# Editing a minibinder for a bacterial prolyl 4-hydroxylase domain protein

The target is a bacterial prolyl 4-hydroxylase alpha subunit domain-containing protein.

Target sequence: MNCVRLSENIYEIDSFLSENECKILISVSESLGYSAADVQVNVTRRHIEAVRNNYRLNYQSASLAEDYWSRLKCVNIPAIENRLAIGLSPYFRFYRYCAGQKFNMHKDGRQDVGVHETLFSFIIYLNKDYDGGSTLFRQDNIEVFPQTGKVVVFEHHLWHQGSRVESGLKYVLRTDVVCSG

Starting binder: SAQDDRDTDEFIKFLKKVRRKVKKDVKKALKGVPKKEKAKVIAKVVAANAKQAMKDLKKQFGKSPLYPFFVKVLEMFMDMLAQHYQAKARNQ

Co-folded model of the target and the binder:
């Protein structure tokens, strides 16, 4: 597991998950099924299925959050320590993107977890067998390229986008870093 | 490793089998159940399946180096199944 600091508040971590861990997570998510964005179209359902590109699956696991937090603590990320990080949110989201999908430039929101709130986004690339689909930060045009089991950790308030997927399917798993205060 | 890859493929098949059994057991258990009682019945069926699936997991994968991870995934998977059927029952 290797951590690279890309900026003060953007870090990437190689091989956070193994290829087998990622393969299983993709399989689990597809077995439960992703929810299409609410489809409000004037066409038949067949046409809608051809553009299922904003699919999300929510789930909650304290056990998984504890496991990933223990791995993350071993990496020693100074920005997280300065913000008194205490764990990962148990609220996970799987995302699936098909060709033509992107996530426009935005900031992430803070979320309440008990009496605490999140300050950092924690995103795992579950695969890399697609073209495009990097994470591009407005700050200094920093770009994080997909790699199976790679994590990107960054402060919520940073402007970023998911670059367009040019071909194939992109899978990511997301949670957030919980901070005390 | 090649053995870890084989274990992973077998575990994925195991999860599909568990999902099919939960689907069958929930459908059977909900026959004639009033809407107000469905949540309790679903929780009981999923819990029973989780206990049996954990025993089956230990038998088949207990010596795998991936076993601790498979336990965590199975726990996650059973929680997701419970949430899925609870949501379906609420929306019917």
């Amino acid at each position: 597991m290797n951590c690279v600091r890309l900026s003060e508040n953007i870090y990437e971590i190689d091989s956070f998950l193994s290829e087998n861990e990622c393969k299983i997570l993709i399989s689990v998510s597809e077995s439960l099924g992703y929810s299409a964005a609410d489809v409000q179209v004037n066409v038949t359902r067949r046409h809608i299925e051809a553009v299922r590109n904003n699919y999300r699956l929510n789930y909650q696991s304290a056990s998984l959050a504890e496991d990933y937090w223990s791995r993350l603590k071993c990496v020693n990320i100074p920005a997280i320590e300065n913000r008194l990080a205490i764990g990962l949110s148990p609220y996970f989201r799987f995302y699936r993107y098909c060709a033509g999908q992107k996530f426009n430039m935005h900031k992430d929101g803070r979320q309440d977890v008990g009496v605490h709130e999140t300050l950092f986004s924690f995103i795992i690339y579950l695969n890399k067998d697609y073209d495009g689909g990097s994470t591009l930060f407005r700050q200094d045009n920093i770009e994080v390229f997909p790699q199976t089991g790679k994590v990107v950790v960054f402060e919520h308030h940073l402007w970023h986008q998911g670059s367009r997927v040019e071909s194939g399917l992109k899978y990511v798993l997301r949670t957030d870093v919980v901070c005390s205060g | 490793s090649a053995q870890d890859d084989r274990d992973t493929d077998e575990f994925i098949k195991f999860l599909k089998k568990v999902r099919r059994k939960v689907k069958k057991d929930v459908k059977k258990a909900l026959k004639g159940v009033p809407k107000k009682e469905k949540a309790k019945v679903i929780a009981k069926v999923v819990a029973a399946n989780a206990k049996q699936a954990m025993k089956d997991l230990k038998k088949q994968f207990g010596k795998s180096p991936l076993y601790p991870f498979f336990v965590k995934v199975l726990e996650m998977f059973m929680d997701m199944l419970a949430q899925h059927y609870q949501a379906k029952a609420r929306n019917q």

All structures and binding outcomes here come from computation, and none from experiment.

## Along the target's N20–L32 helix

Problem: Binder D4 grazes target N20, and binder L81 rests on target L32. How would you describe the predicted impact of D4→K/L81→K on binding?

Solution: Positive, most likely, so this design replaces the start as the reference for further edits. Both lysines only brush those same residues, and the contacts do not explain the gain.

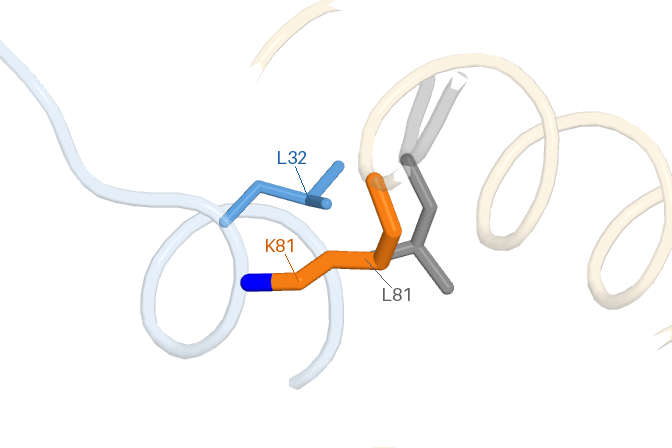
Binder L81→K beside target L32, with the old side chain gray, the new one orange and the target blue. Only one of the repeated predictions is pictured each time, with dashes for its possible hydrogen bonds; the description keeps to bonds found in a majority of the models.

Problem: Binder R19 skims target S31, while binder F69 covers target E21, I24 and L25. Following R19→G/F69→S, how does the binder compare with the reference?

Solution: It is predicted to bind far worse. Neither new residue holds a steady contact. Losing the ring probably uncovers a hydrophobic patch, and glycine may loosen the binder's first helix.

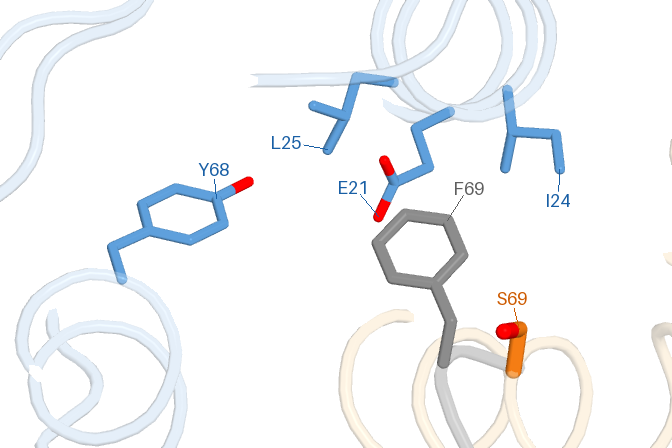
Binder F69→S with target E21, I24, L25 and Y68.

Problem: Binder V73 touches target I24, and binder F77 and, faintly, K81 meet target L32. Does V73→K/F77→A/K81→M raise, lower or preserve binding?

Solution: It raises predicted binding and becomes the reference. The binder shifts: K73 keeps target I24, A77 meets target V28, and M81 grazes target L32. Removing a bulky ring may let the binder's third helix settle better, though no edit can be credited alone.

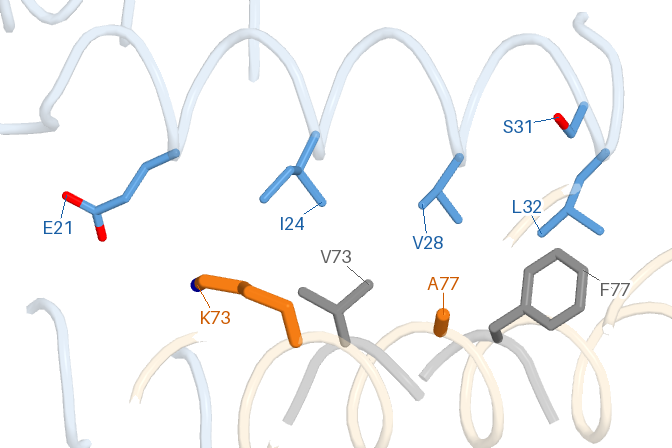
Binder V73→K/F77→A with target E21, I24, V28, S31 and L32.

## Between the helix and target Y59

Problem: Binder T8 hydrogen-bonds to target N20 and touches I24. Binder M76 lies against target L25 and Y59, and binder D79 hydrogen-bonds to that tyrosine. What impact would you expect from T8→S/M76→Q/D79→E?

Solution: Strongly negative, most likely, with no reliable bound arrangement predicted. Polar glutamine may suit the hydrophobic site poorly, while serine lacks threonine's methyl group for packing.

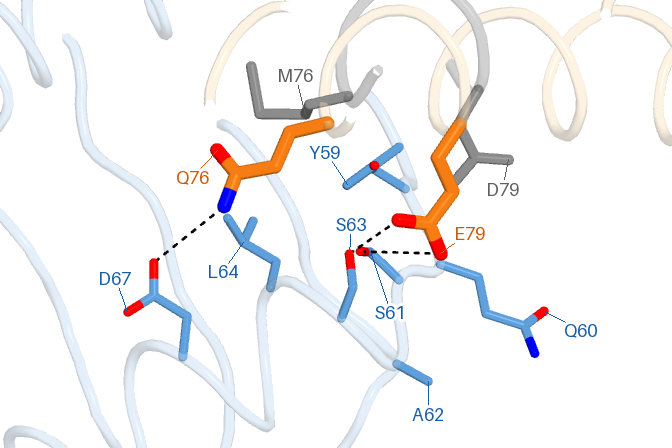
Binder M76→Q/D79→E near target Y59 through L64 and D67.

Problem: Binder M54, in the second helix, makes no lasting target contact, and binder K73 leans on target I24. After M54→F/K73→T, how does binding compare with the reference?

Solution: It is computed to be far worse. T73 still touches target I24 and F54 stays off the interface, while binder H84 loses target L32. These modest changes leave so large a drop unexplained.

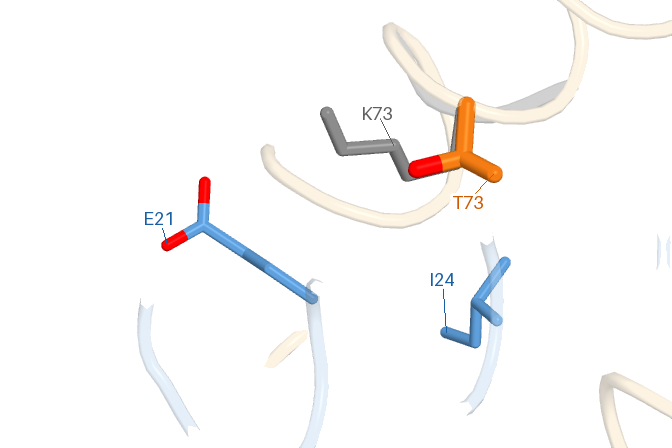
Binder K73→T with target E21 and I24.

Problem: Binder F69 now contacts target N20, E21 and I24, and binder M76 contacts target L25 and Y59. Does F69→M/M76→L raise, lower or preserve binding?

Solution: It raises predicted binding, and both edits carry forward into the reference. M69 keeps the same partners, while L76 adds target L64. Binder D5 regains a hydrogen bond to target N20, which binder L66 now touches too. Branched leucine may fit the hydrophobic site more snugly, but M69 could share the credit.

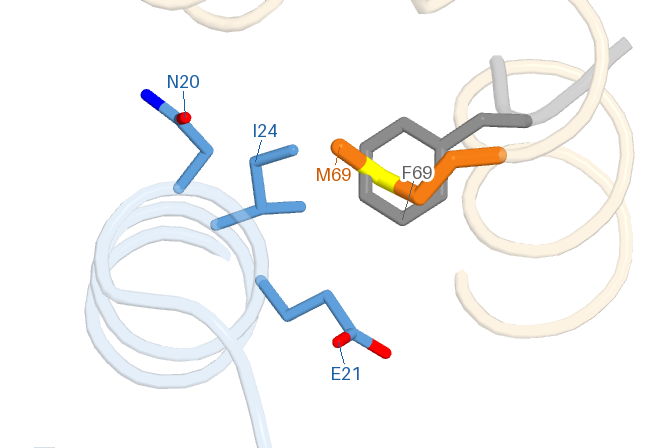
Binder F69→M with target N20, E21 and I24.

## The edges at target N20 and Q60

Problem: Binder K4 brushes target N20, beside the hydrogen bond from binder D5. How would you describe the impact of K4→I/D5→Y?

Solution: Strongly negative, the prediction says. I4 remains peripheral, Y5 bonds to target E19 instead, and three other binder residues lose some packing. Tyrosine may be too long to preserve the fit around target N20.

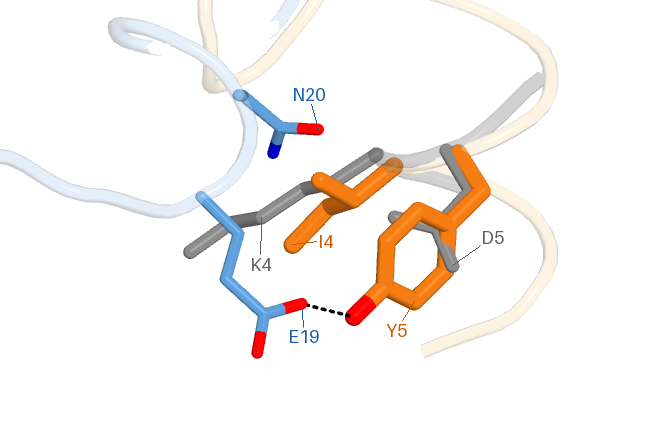
Binder K4→I/D5→Y with target E19 and N20.

Problem: Binder F11 rests on target I24. Binder Q83 lies against target Y59 and hydrogen-bonds to the backbone of target Q60. Following F11→V/Q83→H, how does the binder compare with the reference?

Solution: It is expected to bind far worse and cannot be placed with confidence. Valine may fall short of target I24, and histidine's rigid ring may miss the backbone bond.

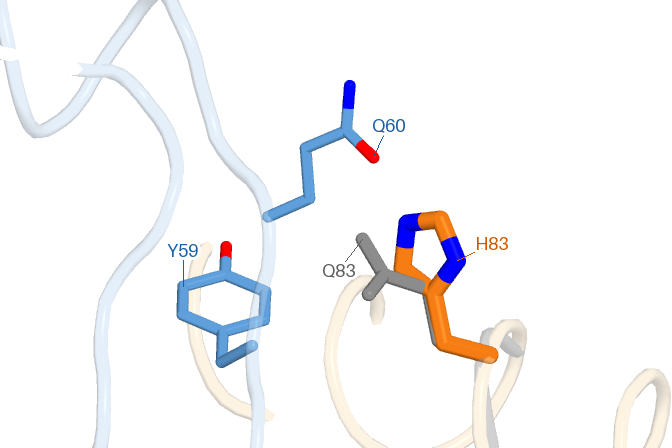
Binder Q83→H, overlaid on the reference pose, with target Y59 and Q60.

## The hydrophobic patch around target L25 and V28

Problem: Binder K72 skims target D67, binder L76 sits among target L25, Y59 and L64, and binder D79 bonds to target Y59. Does K72→R/L76→F/D79→E raise, lower or preserve binding?

Solution: It lowers predicted binding despite added contacts. F76 also reaches target V28 and F94, E79 adds hydrogen bonds to target S61 and S63, and R72 forms a salt bridge with target D67. Repulsion between R72 and nearby target R71, or crowding by the ring, may outweigh these gains.

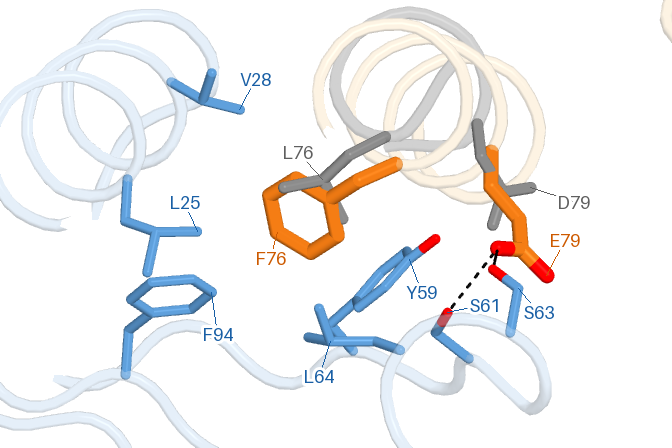
Binder L76→F/D79→E with target L25, V28, Y59, S61, S63, L64 and F94.

Problem: Binder L66 touches target N20, binder L76 meets target L25, Y59 and L64, and binder M81 grazes target L32. What is the likely impact of L66→R/L76→W/M81→V?

Solution: Strongly negative, as modelled. W76 gains target V28 and a hydrogen bond to target Y59 but loses L64. R66 and V81 scarcely reach the target. Tryptophan's bulk may displace its neighbours, since binder D79 also stops packing against target Y59.

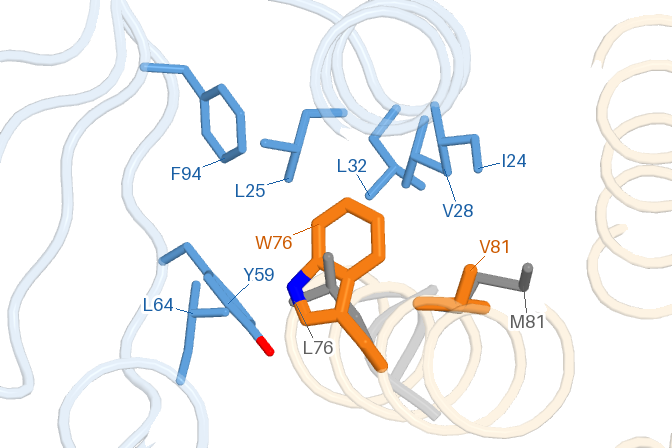
Binder L76→W/M81→V with target residues including L25, V28, L32, Y59 and L64.

Problem: Binder I12 nestles among target K23, I24 and S27, and binder H84 rests on target L32. After I12→M/H84→W, how does binding compare with the reference?

Solution: It is predicted to be far worse, with no trustworthy pose. The longer methionine or larger tryptophan may not fit, but their effects cannot be separated.

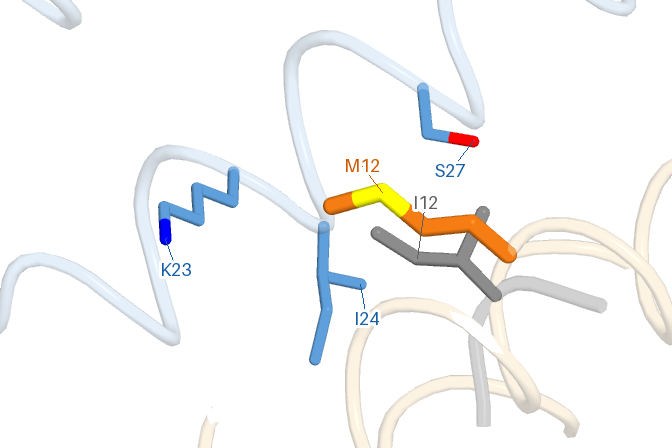
Binder I12→M with target K23, I24 and S27.

Problem: Binder D5 bonds to target N20, binder K72 skims target D67, and binder M80 spans target V28, L32, Y59 and F94. Does D5→N/K72→Y/M80→L raise, lower or preserve binding?

Solution: It sharply lowers predicted binding and leaves the placement uncertain. Leucine may lack methionine's flexible reach, though removing two charges could also matter.

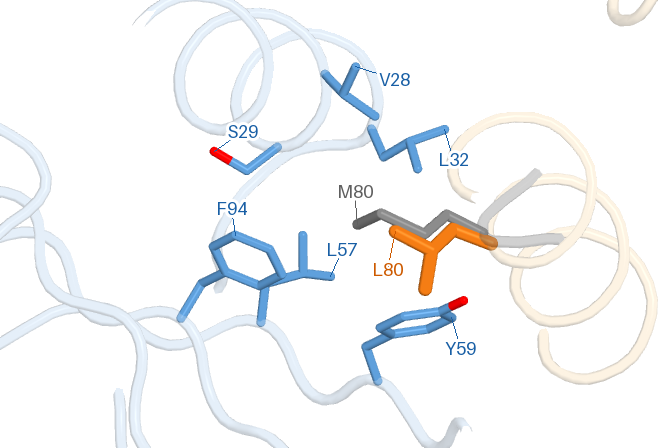
Binder M80→L, overlaid on the reference pose, with target V28, S29, L32, L57, Y59 and F94.

## Across the face, from target N20 to Q60

Problem: Binder T8 and M69 both touch target N20 and I24, and binder Q83 bonds to the backbone of target Q60. How would you describe the impact of T8→Y/M69→P/Q83→N?

Solution: Strongly negative, most likely, as no convincing complex is predicted. Tyrosine may crowd a small site, proline tends to disrupt helices, and asparagine may be too short for the backbone bond.

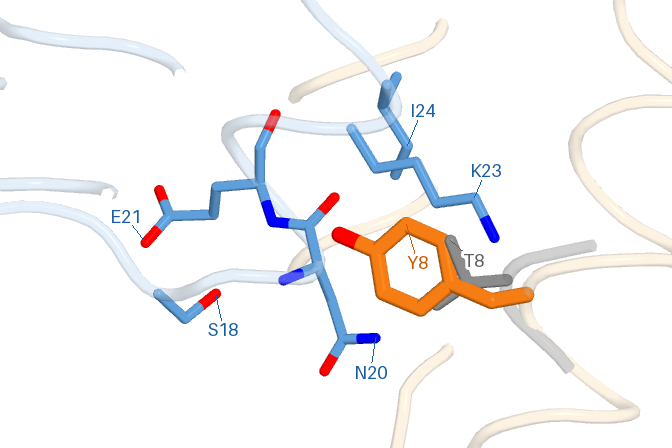
Binder T8→Y, overlaid on the reference pose, with target S18, N20, E21, K23 and I24.

Problem: Binder L76 and M80 together cover target L25, V28, L32, Y59, L64 and F94. Following L76→Y/M80→V, how does the binder compare with the reference?

Solution: It is expected to bind far worse, with no dependable pose. Tyrosine may force a bulky, polar-tipped ring into the patch, while short valine probably leaves a gap.

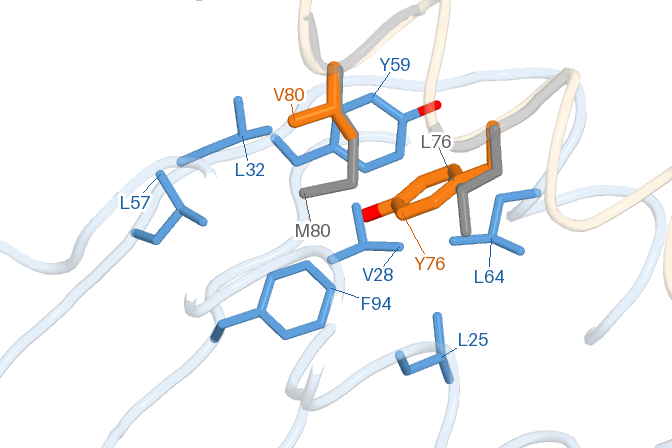
Binder L76→Y/M80→V, overlaid on the reference pose, with target residues including L25, V28, Y59 and F94.

Problem: Binder K4 brushes target N20. Binder K73 lies along target I24 and L25 and forms a salt bridge with E21, while binder L76 meets target L25, Y59 and L64. Does restoring the starting residues with K4→D/K73→V/L76→M raise, lower or preserve binding?

Solution: It lowers predicted binding. D4 still brushes target N20, but V73 keeps only target I24, and M76 loses target L64. The missing salt bridge and thinner packing plausibly contribute.

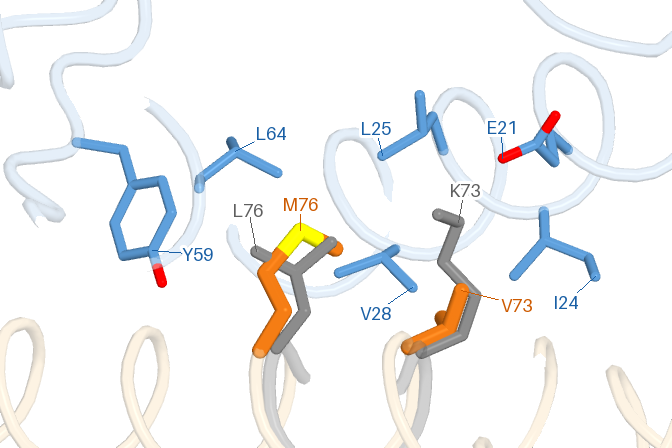
Binder K73→V/L76→M with target E21, I24, L25, V28, Y59 and L64.

Problem: Binder D9 forms a salt bridge with target K23, and binder Q83 engages target Y59 and Q60. What impact would you expect from D9→Y/Q83→T?

Solution: Strongly negative, by prediction, and the bound position is unclear. Tyrosine cannot supply the negative charge, and threonine probably cannot reach the target backbone.

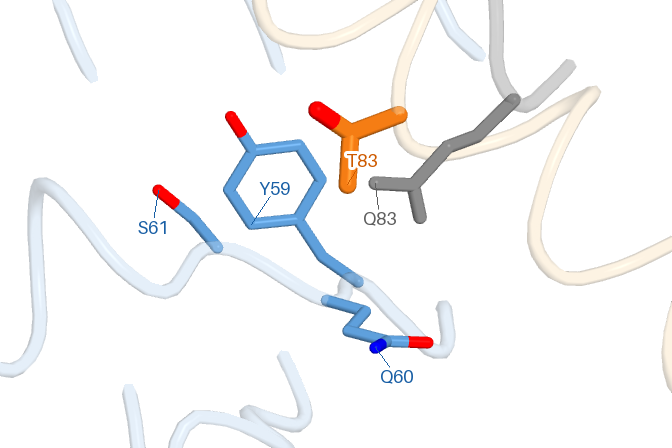
Binder Q83→T with target Y59, Q60 and S61.

## The whole interface

The best design carries D4→K/F69→M/V73→K/M76→L/F77→A/L81→M. It is predicted to bind far better than the start, with a confidently modelled interface.

Its sequence: SAQKDRDTDEFIKFLKKVRRKVKKDVKKALKGVPKKEKAKVIAKVVAANAKQAMKDLKKQFGKSPLYPMFVKKLELAMDMMAQHYQAKARNQ

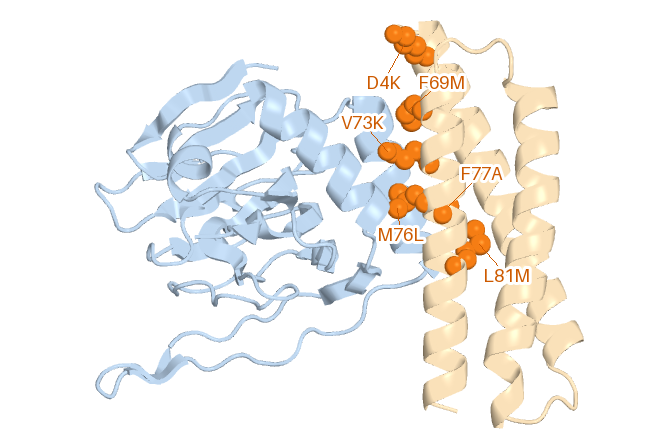
The final complex, with the target pale blue, the binder pale orange and side chains that differ from the start as orange spheres.

The predictions favor medium-sized, nonaromatic hydrophobic side chains at the centre: binder L76 against target L25, Y59 and L64, and binder M80 across target V28, L32, Y59 and F94. Beside them, small binder A77 meets target V28 and binder H84 covers target L32. Binder F11, I12, M69 and F70 surround target I24, while binder K73 offers both a hydrocarbon stem for packing and a charge for target E21.

At the edges, they favor polar groups with suitable reach: binder D5 and T8 for target N20, D9 for target K23, D79 for target Y59, and Q83 for the backbone of target Q60.

Because edits always come in groups, single-position lessons remain inferences. Still, the predictions argue against aromatic or polar residues at binder position 76, shorter branched ones at 80, serine or proline at 69, and replacing Q83.